User: A tryptophan sits on a helix of the Streptomyces A-factor receptor protein, my target. How does this nanobody meet the site around it?

Target: MVRQERAARTRRSLIRAAAETFAEVGFVPASLTVISKRAGVSNGALHFHFANKGVLAEAVEAEAAETVRRLTESARARQGDSLQAVVDATHELMAALAQDVVVRGGFGLAGDIARRAVSPLHKEWQRWVEDSLCRAESSGALARGVPWTVAARVIVAATTGFEVLGGRDASWLSRQNITRSWELLLPLLADRRDLGTLLCAGSRPPAAAPEPSLVPEPELTPAPASAPEQAWGTFGH

Starting binder: QVQLQESGGGLVQAGGSLRLSCAASGSSISDAAAGWYRQAPGKQREFVAISLHDSTYYAGSVKGRFTISRDNAKNTVYLQMNSLEPEDTAVYYCNVYLDGVQYWGQGTQVTVSA

Expert: Structures and outcomes here are computed, not measured, with each effect drawn from comparing predicted interfaces. Numbering is sequential along each chain, without an antibody scheme.

That tryptophan, W148, lies against binder A33 in CDR1 and I50 and L52 in CDR2. CDR2 and framework residues Y37 and F47 meet the target's helical stretch from R127 to S138, while Y97 and Q102 in CDR3 reach target T149.

User: Were the binder to carry H53K and D54Q, how would it fare?

Expert: Likely far worse than the start. In CDR2, H53 rests against target R127 and hydrogen-bonds to E130, while D54 only grazes R127. The variant cannot be placed reliably. Adding positive charge near an arginine may hurt, but neither mutation can be singled out.

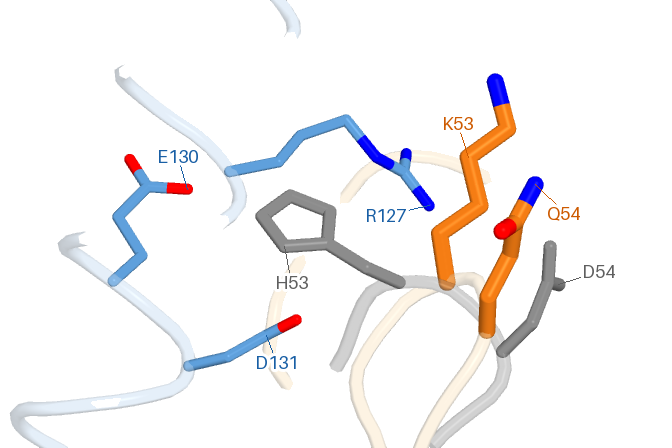
H53K and D54Q overlaid on the earlier pose near target R127, E130 and D131, with old side chains gray, new ones orange and target residues blue. The close-ups each come from a single predicted structure, whose polar contacts are dashed; the description keeps to bonds found in a majority of the models.

User: Is the Y57V and Y97H version a better binder?

Expert: No, it is predicted to be much poorer. Binder Y57 lies along target D131, C134 and R135, hydrogen-bonding to D131, and binder Y97 leans on T149. The new contacts are uncertain, though shrinking both tyrosines plausibly removes useful surface.

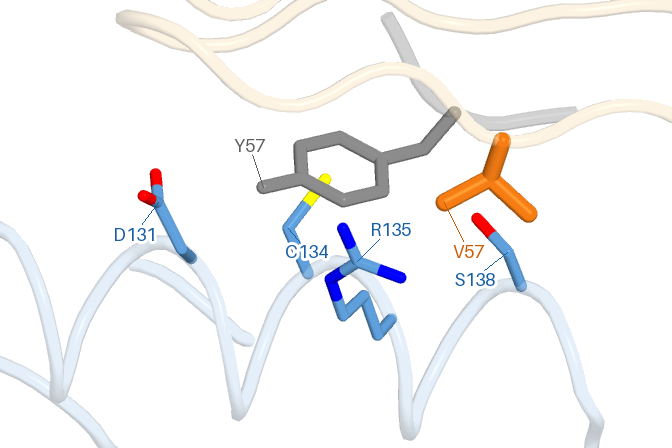
Y57V beside target D131, C134, R135 and S138.

User: Are L52N and Y97I likely to make it stickier?

Expert: No, likely far less sticky, with no dependable binding arrangement. Binder L52 nestles against target E130, C134 and W148, a partly nonpolar patch that may suit asparagine poorly. Losing the binder's ring at 97 could also contribute.

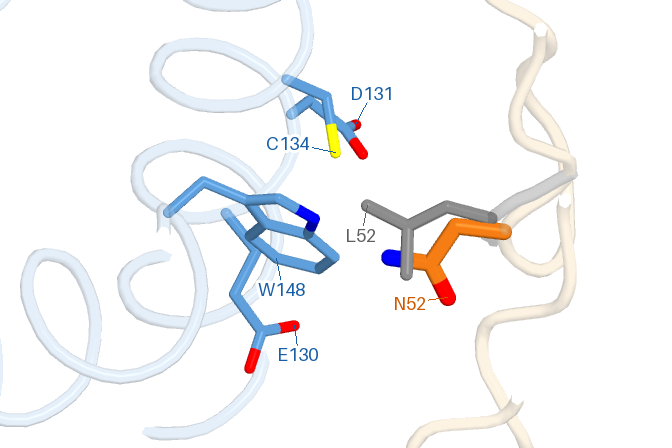
L52N overlaid on the earlier pose, with target E130, D131, C134 and W148.

User: Is binding gained or reduced with Q102K?

Expert: Sharply reduced, in the prediction. Binder Q102 hydrogen-bonds to target T149, and where the lysine would sit is unresolved. A long, positively charged side chain seems unwelcome here. The starting design remains the current lead.

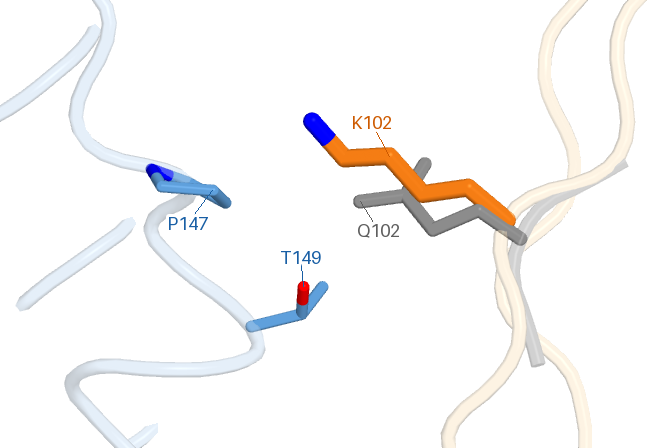
Q102K overlaid on the earlier pose, near target P147 and T149.

User: How do Y58R and Q102N look for binding?

Expert: Promising: predicted binding improves, and this variant becomes the current lead. N102 keeps the hydrogen bond to target T149 with a shorter amide. In CDR2, R58 only brushes target S138, as the tyrosine does, and binder Y37 stops packing against E137. These contacts don't explain the gain, and either mutation could be responsible.

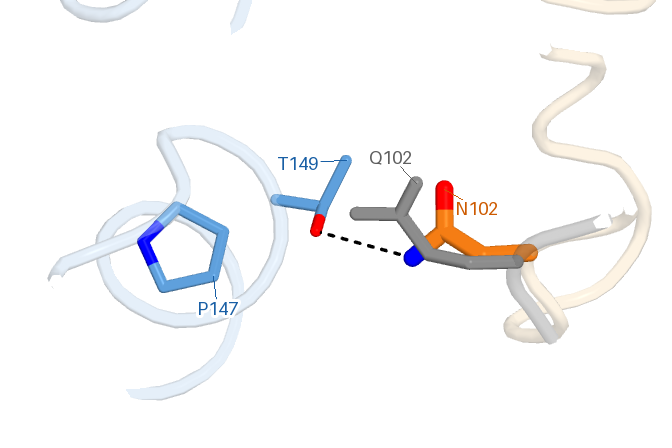
Q102N beside target P147 and T149.

User: How would Y57F fare relative to the current lead?

Expert: Likely far worse. Both rings lie against target C134 and R135, while elsewhere binder Q44 loses contact with R144 in a target loop. The tyrosine hydroxyl appears to matter, but it has no modelled hydrogen bond to the target in this lead, so the reason is unclear.

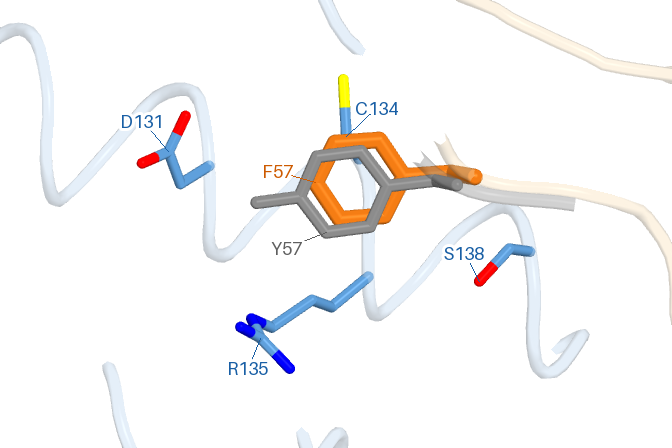
Y57F with target D131, C134, R135 and S138.

User: Do H53L and A59R make a better binder?

Expert: No, a much poorer one is expected, and its placement is uncertain. In the current lead, H53 touches target R127 and hydrogen-bonds to E130 and D131, while A59 in CDR2 skims S138. A leucine side chain cannot make those bonds, which is a plausible cause, although the mutations come together.

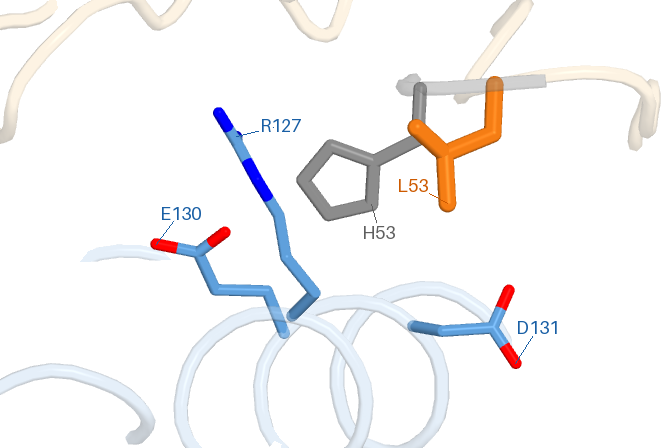
H53L near target R127, E130 and D131.

User: Is Y57T likely to make the binder stickier?

Expert: No, likely much less sticky, and no convincing complex emerges. Threonine has a hydroxyl but is probably too short to replace the ring lying across target C134 and R135.

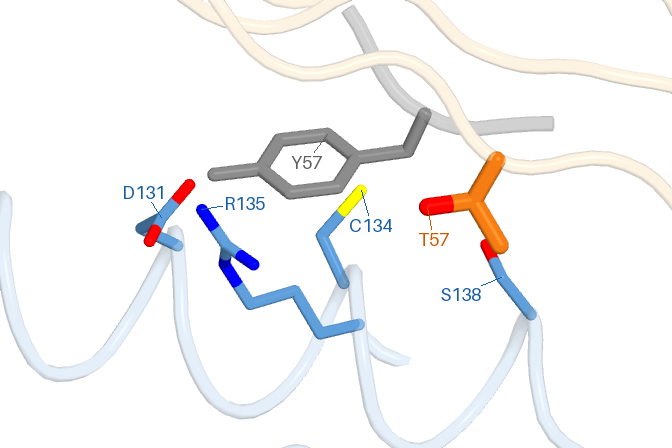
Y57T beside target D131, C134, R135 and S138.

User: Does G100E raise or lower binding?

Expert: It lowers predicted binding. G100 in CDR3 hardly reaches target R153, whereas glutamate presses against it and forms a salt bridge. The cost of stripping water from the charges, or of losing glycine's backbone freedom, may outweigh that new pairing.

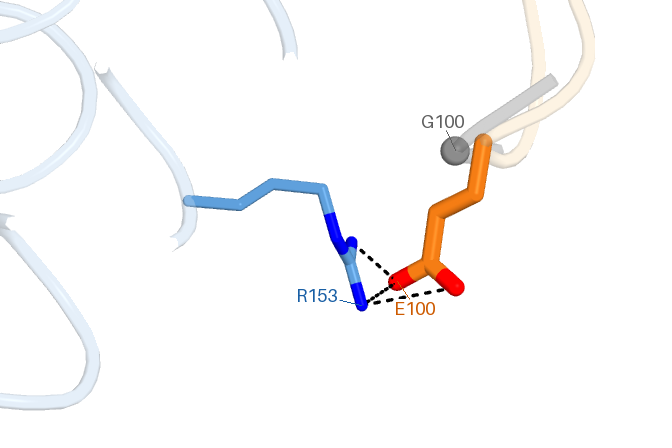
G100E next to target R153.

User: How does N102T look?

Expert: Unremarkable, with predicted binding about unchanged, so the current lead keeps N102. The hydrogen bond to target T149 gives way to a glancing contact. This suggests that the bond is dispensable, and that lysine's problem here is more its charge or length.

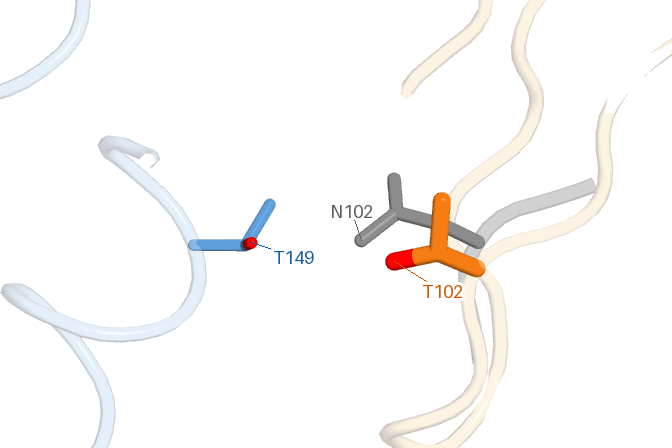
N102T next to target T149.

User: Were the binder to carry Y97A, how would it compare?

Expert: Likely worse than the current lead. The tyrosine rests on target T149, which alanine scarcely reaches. As this mutation comes alone, it suggests that the CDR3 ring supplies useful packing.

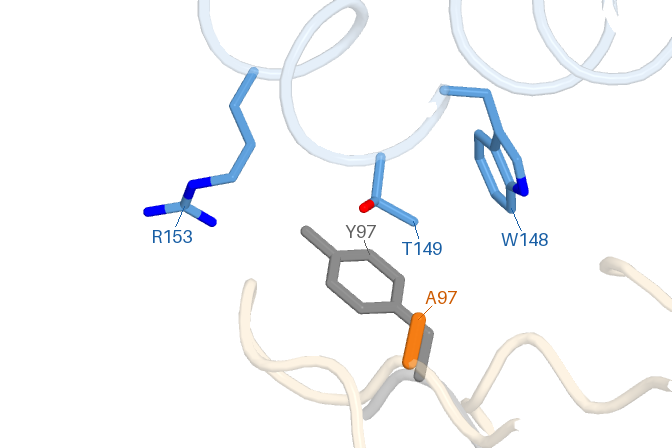
Y97A with target W148, T149 and R153.

User: Is the L52F and Y97G variant a better binder?

Expert: No, it is predicted to be far poorer, with no trustworthy fit. In the current lead, L52 sits among target E130, D131, C134 and W148. Phenylalanine may crowd that space, while glycine removes the side chain covering T149. Their shares of the loss cannot be separated.

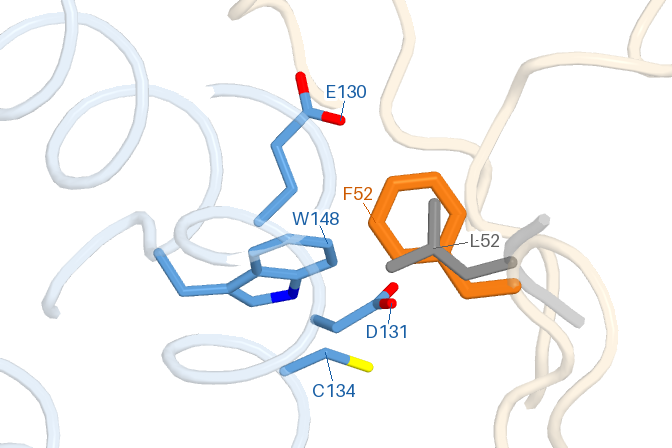
L52F among target E130, D131, C134 and W148.

User: Would L52I with A59R be stickier?

Expert: Yes, likely stickier, and both mutations join the current lead. I52 keeps target C134 and W148 but leaves the acidic E130 and D131, while R59, like alanine, only skims S138. Binder H53 gains packing against D131, and binder Q44 loses R144. Isoleucine may fit the nonpolar patch more neatly, but neither mutation is isolated. A59R is evidently tolerable here, which points toward H53L in the earlier pair.

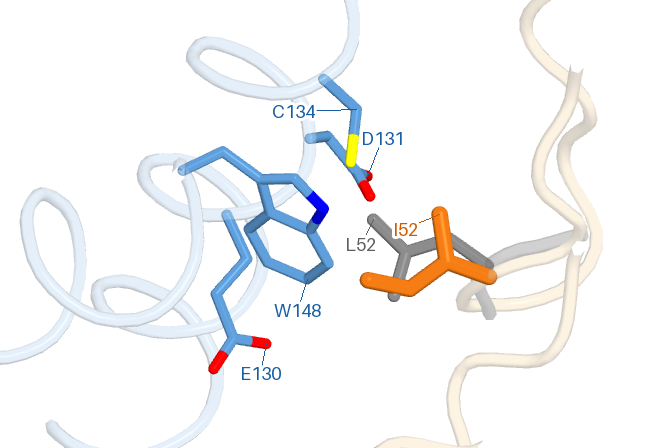
L52I among target E130, D131, C134 and W148.

User: On this background, is binding gained or reduced with Y57F?

Expert: Greatly reduced again, by prediction. The ring still meets target C134 and R135. Binder Y37 gains a hydrogen bond to E137, and binder H53 loses its packing against D131. The preference for tyrosine thus holds on both backgrounds, though its own contacts don't reveal why.

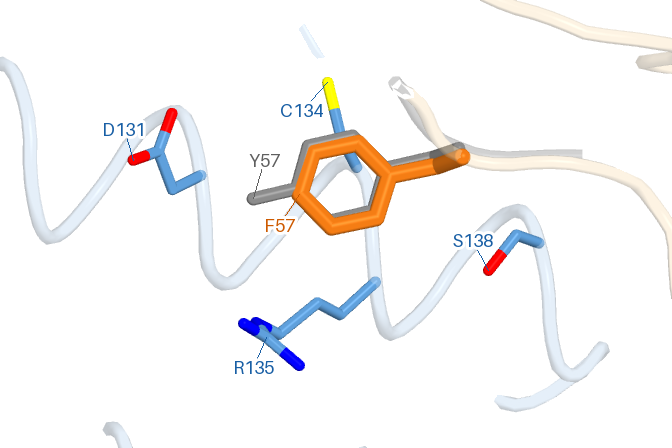
Y57F near target D131, C134, R135 and S138.

User: How does I50V look for binding?

Expert: Promising: modelled binding improves, and the mutation is kept. In CDR2, I50 touches target C134 and W148, whereas the smaller valine touches only C134. Binder R58 gains a backbone hydrogen bond to target S138, so trimming the side chain may let this stretch settle closer to the helix.

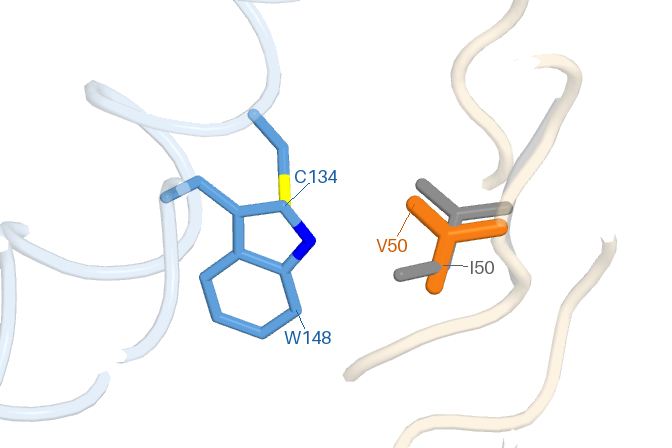
I50V beside target C134 and W148.

User: Which design comes out best overall?

Expert: The one carrying I50V, L52I, Y58R, A59R and Q102N. It is predicted to bind far better than the start, with moderate confidence in its interface.

Its sequence: QVQLQESGGGLVQAGGSLRLSCAASGSSISDAAAGWYRQAPGKQREFVAVSIHDSTYRRGSVKGRFTISRDNAKNTVYLQMNSLEPEDTAVYYCNVYLDGVNYWGQGTQVTVSA

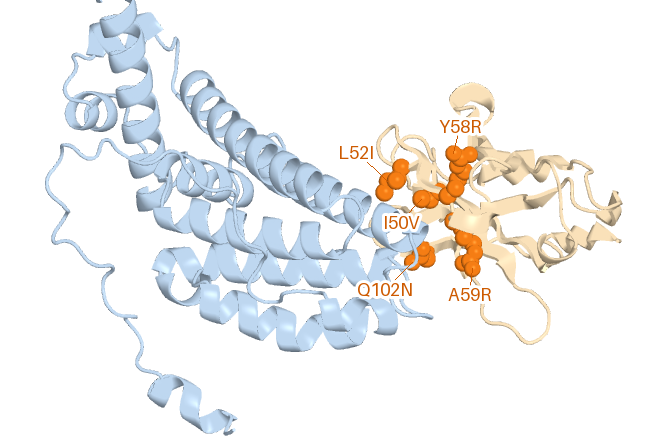
The whole final complex, with the target pale blue, the binder pale orange and side chains that differ from the start as orange spheres.

User: What does this target want from a binder?

Expert: The predictions favor compact nonpolar side chains around target C134 and W148: binder V50 on the cysteine, A33 on the tryptophan and I52 on both. Along the helix, they favor histidine at binder 53, hydrogen-bonding to target E130, and especially tyrosine at 57, against D131, C134 and R135. Binder F47 covers target E137 and S138, and binder R58 and G60 make backbone hydrogen bonds to S138, though the value of the arginine side chains at 58 and 59 is unresolved. At target T149, they favor binder Y97 and a small neutral residue, asparagine or threonine, at 102.

In the binder, they argue against phenylalanine or threonine at 57, alanine at 97, lysine at 102 and glutamate at 100, despite its salt bridge. Asparagine or phenylalanine at 52, lysine or leucine at 53 and valine at 57 also look risky, although that evidence comes only from paired mutations.